Biochemist: The target is the ribonuclease P protein component from Phaeodactylibacter.

Target sequence: MKPKKKFLKAERLKSRKAIERLFSGKSPSFAQYPVRLIFRESEERGELPVRVTVSVPKRKFPKATDRNRIRRQVREAWRLNKHRLYQKLPSDTAGYDFVLLYVAREPLPFAHIEQSVQIMIRRFLKKQRPANPSA

Starting minibinder: GEKEAKRLFKIFVNFLKIMLKKSSEYADLYKELTELYEKKDYKKMLEVIEESDDEYAQLFEDLFKDEINKALQ

Predicted starting complex, target first:
């Protein structure tokens, strides 16, 4: 099955309990400007290894059209690059719930956002795997 | 209803309590929201969250504002 260009309903972080767990105080995060990744292991692995939500703050971007544009850019950056993460996650690992929080004060070119997401994925993978992995 | 708004705000208040262990920067927001929570002034709590510069407040608003507004109708 091939997903459409935008996030499918199943790819969105939608579980009320999973969303609430992001506020448990036990969700690691790191910044990779212009995004911050907040993440947590899922309770169980779904069809896809990662469920994602993208957040763009209303206070910095009062116009809904600007927020929707930035959300689309961040989602597209994830869509184009999620394979880099999926290829390297162990098949027996738990799934992950991601929030991609946009932290810049202005819209940025897609190329900047995409580069940030690529680096974010590499940094996430380093945190989950030892430098000398066992099979 | 009001019960669901109360539950969601308690989640955020408890989160801020935990984050205080990591940084005193959350102290003012935690104190203000806890006082409003005790008064059951949920509409004002949402206003405080909406006006906050805190990234987690902005995230909480984005994730839960519509549900809270529905619950407070």
């Amino acid at each position: 099955m091939k997903p459409k260009k935008k996030f499918l309903k199943a790819e969105r972080l939608k579980s009320r309990k999973a969303i609430e767990r992001l506020f448990s105080g036990k969700s690691p995060s790191f910044a990779q400007y212009p995004v911050r990744l907040i993440f947590r292991e899922s309770e169980e692995r779904g069809e896809l290894p990662v469920r994602v939500t993208v957040s763009v703050p209303k206070r910095k971007f009062p116009k809904a059209t600007d927020r929707n544009r930035i959300r689309r850019q961040v989602r597209e950056a994830w869509r184009l690059n999620k394979h880099r993460l999926y290829q390297k996650l162990p098949s027996d690992t738990a799934g992950y719930d991601f929030v991609l929080l946009y932290v810049a004060r202005e819209p940025l070119p897609f190329a900047h956002i995409e580069q940030s997401v690529q680096i974010m994925i590499r940094r996430f993978l380093k945190k989950q795997r030892p430098a000398n992995p066992s099979a | 209803g009001e019960k669901e708004a109360k539950r969601l705000f308690k989640i955020f208040v408890n989160f801020l309590k935990i984050m205080l262990k990591k940084s005193s920067e959350y102290a003012d927001l935690y104190k203000e929201l806890t006082e409003l929570y005790e008064k059951k002034d949920y509409k004002k709590m949402l206003e405080v969250i909406e006006e906050s510069d805190d990234e987690y407040a902005q995230l909480f608003e984005d994730l839960f504002k519509d549900e809270i507004n529905k619950a407070l109708q």

All structures and outcomes here are computed predictions, and none comes from an assay.

Does Y56L+Q58S weaken or strengthen the binder's association with the target?

Structural biologist: It is predicted to weaken it greatly. In the binder's helix 4, Y56 rests against target I38, and Q58 against target P57. The variant has no reliable placement. Smaller side chains may leave gaps, but neither substitution can be singled out.

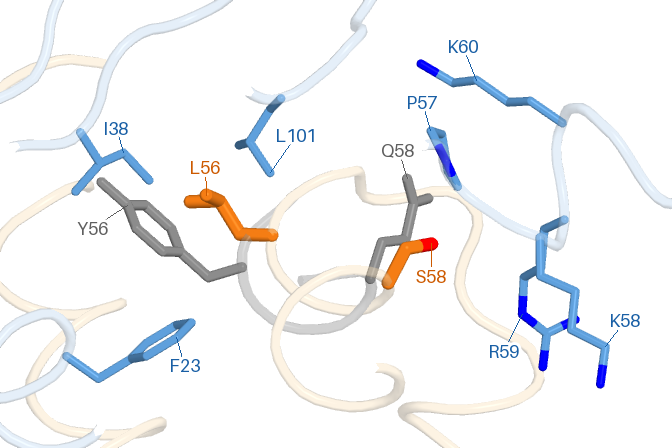
Y56L+Q58S near target F23, I38 and P57, with old side chains gray, new ones orange and target residues blue. Only one of the repeated predictions is pictured each time, with dashes for its possible hydrogen bonds; the text goes by what most predictions agree on, which may be fewer bonds.

Biochemist: What would you anticipate from E61R?

Structural biologist: A decline in predicted binding. E61, in helix 4, only grazes target K58, and with arginine the docking becomes uncertain. A positive charge is probably unwelcome beside this basic loop.

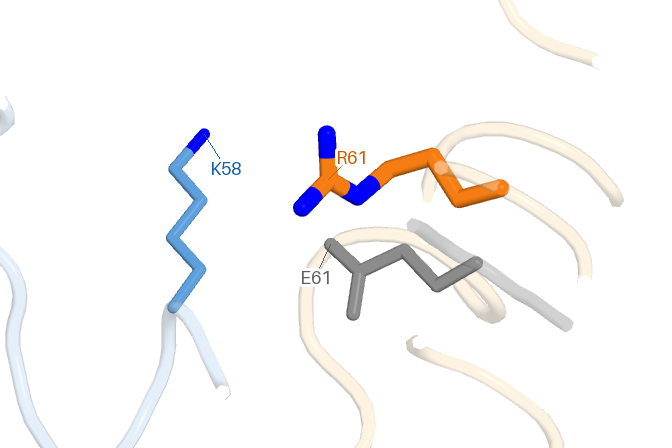
E61R with target K58.

Biochemist: Is E4D a gain or a loss, in your view?

Structural biologist: Seemingly a wash, as modelled. The shorter aspartate in helix 1 loses the salt bridge to target R16, while binder I18 picks up target G25. That bridge appears dispensable.

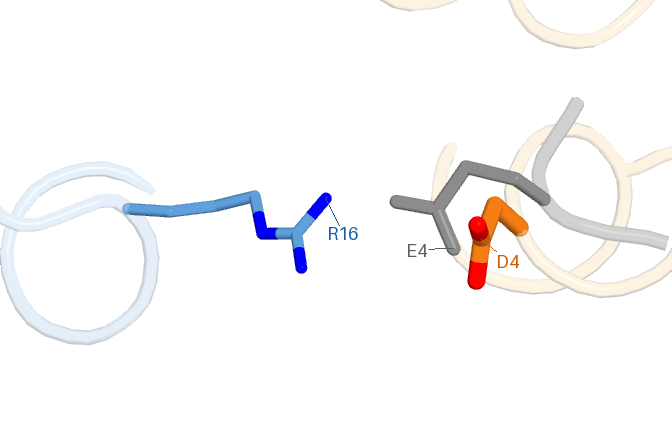
E4D with target R16.

Biochemist: Would L63F be a gain or a loss for binding?

Structural biologist: A predicted gain, so it enters the parent sequence. Leucine in helix 4 touches target I19 and F23. Phenylalanine keeps I19 and trades F23 for T53 and V99 on the target's strands, suggesting that the larger ring fills this mostly nonpolar surface better. Binder I18 and K22 also gain contacts with target G25.

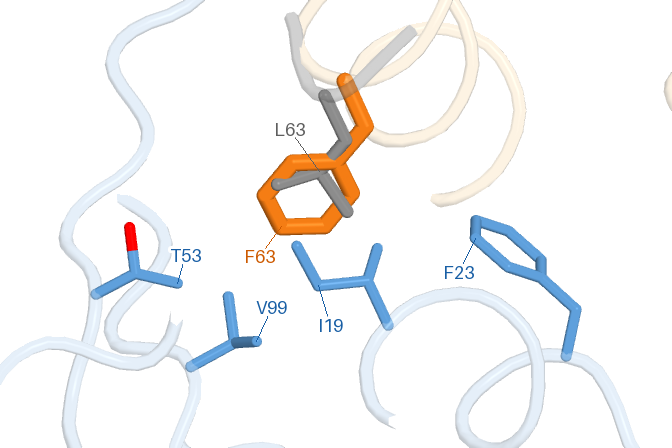
L63F among target I19, F23, T53 and V99.

Biochemist: True or false: F15Y+I18Q would cost the binder some binding.

Structural biologist: True, the prediction is weaker. In helix 1, F15 lies against target F23 and G25, whereas tyrosine merely brushes F23. Position 18 moves from target G25 to K26, and binder Y56 loses a hydrogen bond to target S29. Added polarity may disturb the packing, though either substitution could be responsible.

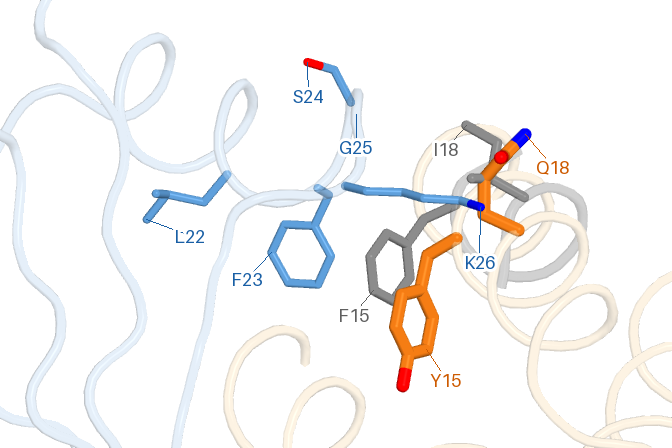
F15Y+I18Q near target F23, G25 and K26.

Biochemist: If T34S were built, would it beat the parent sequence?

Structural biologist: Probably not; they are predicted to be even. Neither threonine nor serine at this helix 2 position has a lasting contact with the target.

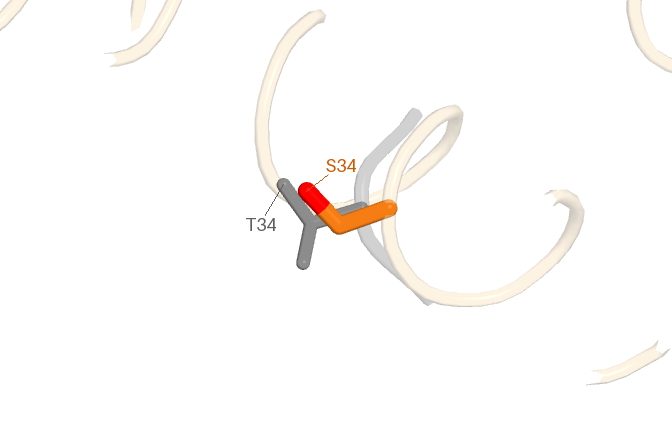
T34S, with no target residue close enough to draw.

Biochemist: Does K43R weaken or strengthen the association?

Structural biologist: Neither, according to the prediction. It preserves the positive charge at a helix 3 position away from the interface.

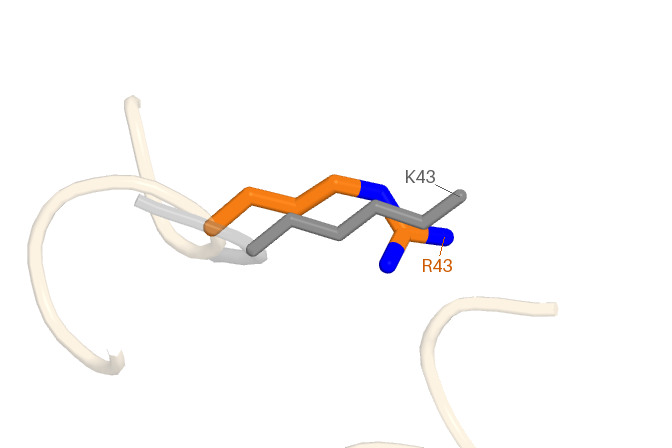
K43R, with no target residue nearby.

Biochemist: What outcome would you expect with E25I?

Structural biologist: Essentially no change in computed binding. Glutamate in helix 2 holds no target contact, and the hydrophobic isoleucine finds none either.

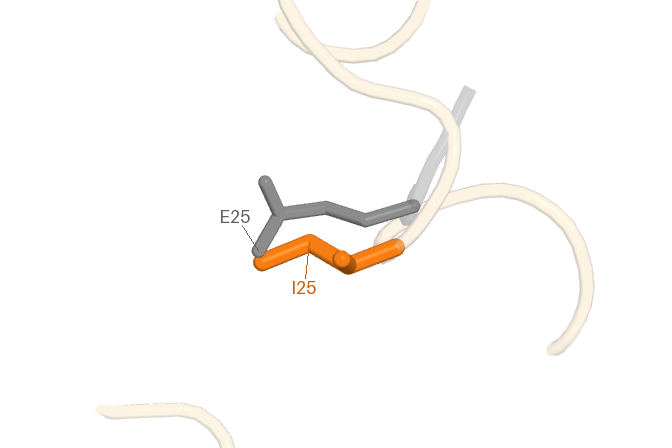
E25I, with no target residue in drawing range.

Biochemist: Do you see E51N+D54N as a gain or a loss?

Structural biologist: Seemingly a gain in the model, and both join the parent sequence. Position 51 in helix 3 keeps its backbone hydrogen bond to target R59, while position 54, in the following loop, stays unengaged. Binder R7 no longer crowds the like-charged target R16, but binder E4 loses its bridge to R16, and binder K22 its bond to target G25. These changes don't clearly explain the gain or assign it to either substitution.

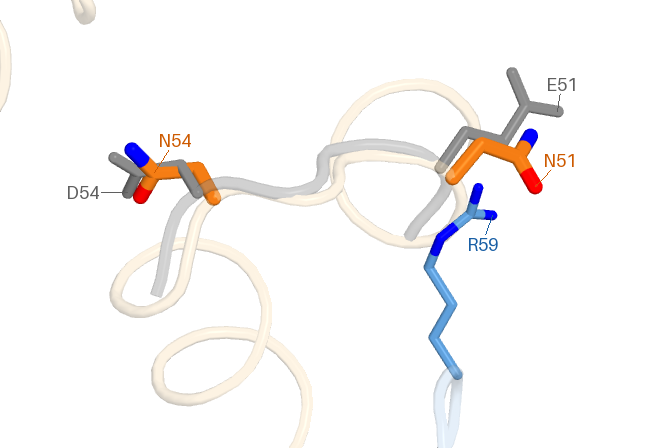
E51N+D54N with target R59.

Biochemist: Would K65Q be a gain or a loss?

Structural biologist: Neither one is predicted. In helix 4, glutamine replaces a like-charge encounter with target K58 by a hydrogen bond. Binder E4 and R7 also return to target R16, one attracted and one repelled. The better local chemistry brings no evident benefit, so K65 stays.

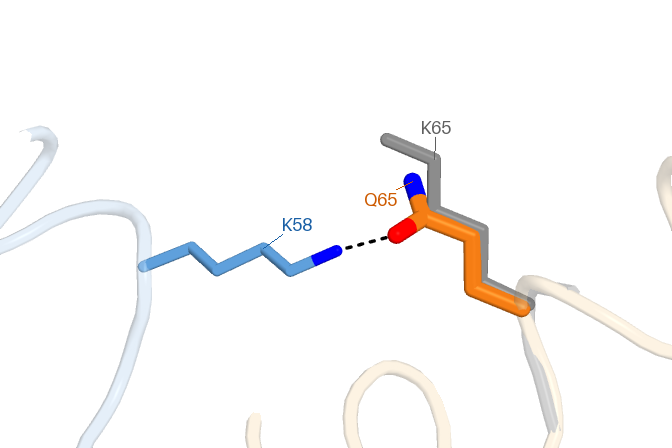
K65Q with target K58.

Biochemist: True or false: S24P+A71S would sacrifice some binding.

Structural biologist: False; predicted binding is retained. Position 24 in helix 2 and position 71 in helix 4 stay clear of the target before and after. Proline can disrupt a helix, but seems tolerated here.

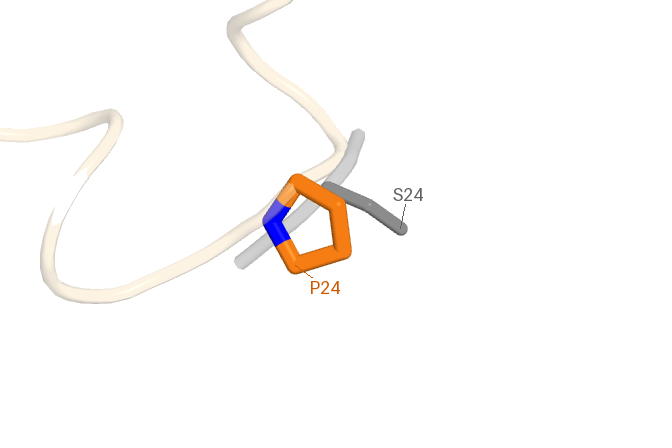
S24P, with no target residue close by.

Biochemist: Assuming K22Y were built, would it outdo the parent sequence?

Structural biologist: Most likely, yes, by the prediction, and it is carried forward. Lysine in helix 1 hardly reaches target G25, while tyrosine lies against target K26. A ring plausibly suits that lysine's long hydrocarbon stem better than another positive charge does. Binder M19 also gains target K26 and binder F15 shifts to target S27, although binder D53 loses its salt bridge to target R59.

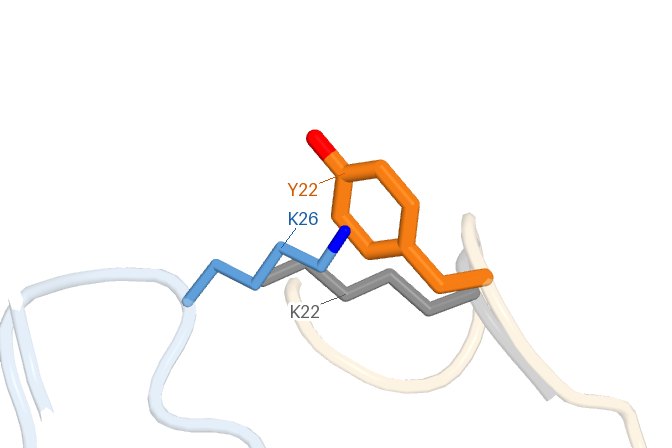
K22Y with target K26, the old binder laid onto the new pose.

Biochemist: Does F60H strengthen or weaken the association?

Structural biologist: It weakens it sharply in the prediction. F60, in helix 4, sits against target F23, and the histidine variant cannot be placed with confidence. A smaller, more polar ring is probably a poor partner for that hydrophobic side chain.

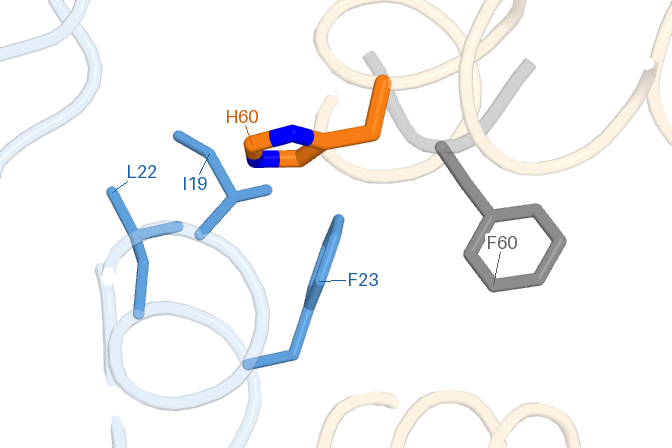
F60H near target I19, L22 and F23, the variant laid onto the earlier design's pose.

Biochemist: What would you anticipate if you tried Y56G?

Structural biologist: A steep decline in predicted binding. By now Y56 nestles against target F23, S27 and I38, and hydrogen-bonds to S29 and the backbone of S27 and S29. Glycine retains only a faint touch on F23 and may also loosen helix 4. Together with Y56L+Q58S, this suggests the site needs both tyrosine's ring and its hydroxyl.

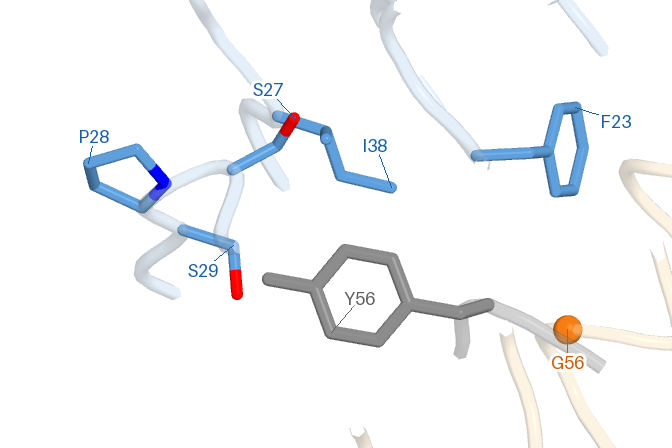
Y56G near target F23, S27, S29 and I38.

Biochemist: Is I49Q a gain or a loss, as you see it?

Structural biologist: Seemingly a large loss, as computed. Neither residue at this helix 3 position engages the target, yet the binder shifts, and its F15, M19 and E55 lose contacts with target S27, K26 and S29, respectively. Isoleucine may support the binder's core in a way polar glutamine cannot.

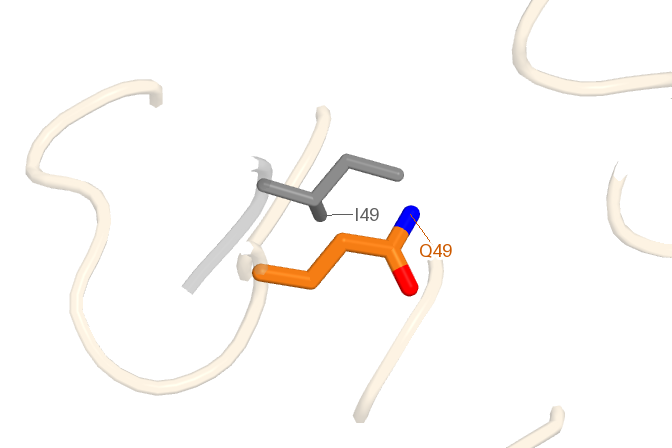
I49Q, with no target residue near enough to show.

Biochemist: Would R7H be a gain or a loss?

Structural biologist: A predicted loss. Arginine in helix 1 forms a salt bridge with target E20. Histidine, shorter and mostly neutral, scarcely reaches it, which likely accounts for the drop.

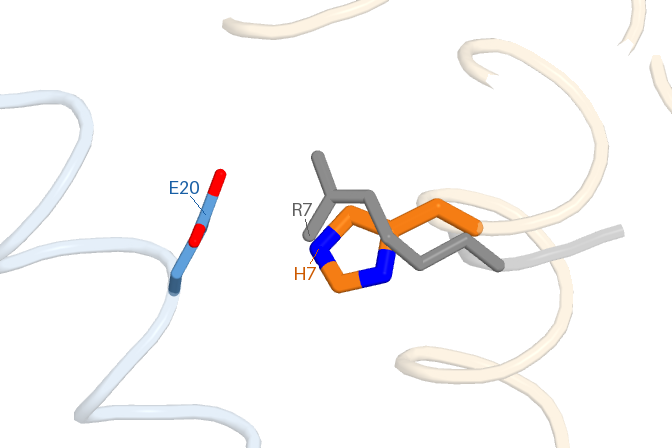
R7H with target E20.

Biochemist: True or false: D62Q would cost some binding.

Structural biologist: True, modelled binding falls. Glutamine in helix 4 keeps aspartate's hydrogen bond to target S55 and adds packing there, but binder D66 loses its salt bridge to target K58. Negative charge or a shorter side chain may matter beside this basic loop.

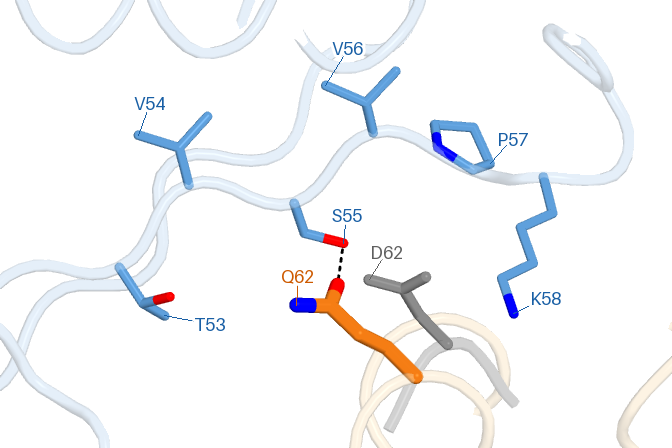
D62Q near target S55, P57 and K58.

Biochemist: Which design comes out best overall?

Structural biologist: The one carrying K22Y+E51N+D54N+L63F. It is predicted to bind far better than the start, with a confidently modelled interface.

Final sequence: GEKEAKRLFKIFVNFLKIMLKYSSEYADLYKELTELYEKKDYKKMLEVIENSDNEYAQLFEDFFKDEINKALQ

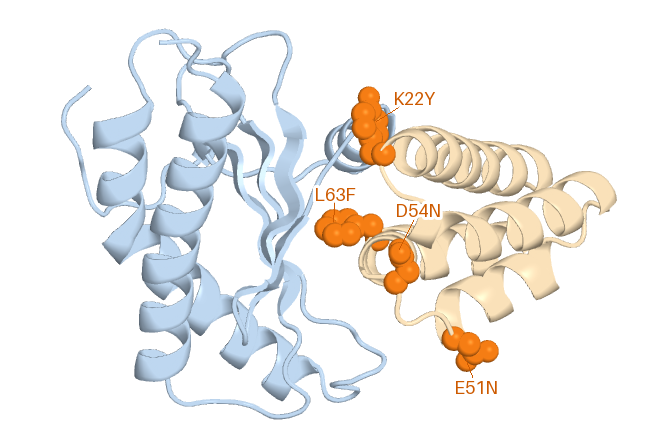
The final complex, with the target pale blue, the binder pale orange and side chains that differ from the start as orange spheres.

Biochemist: What does this target want from a binder?

Structural biologist: The predictions favor a hydrophobic center around target F23 and I19, covered by binder F12, F15, L59, F60 and F64, with F63 extending toward target T53. They favor tyrosine at binder 56, for packing and hydrogen bonds near target S27 and S29, and at binder 22, against target K26.

Around that center, they favor binder R7 opposite target E20, and the acidic binder residues E61 and D62 near the loop bearing target K58 and R59. Acid is not needed everywhere, since asparagines serve at binder 51 and 54.

They disfavor shrinking binder Y56, making F60 polar, giving up the R7 bridge, putting arginine at 61 or neutralizing D62 with glutamine. Binder I49 is also best left hydrophobic, even though it makes no steady contact with the target.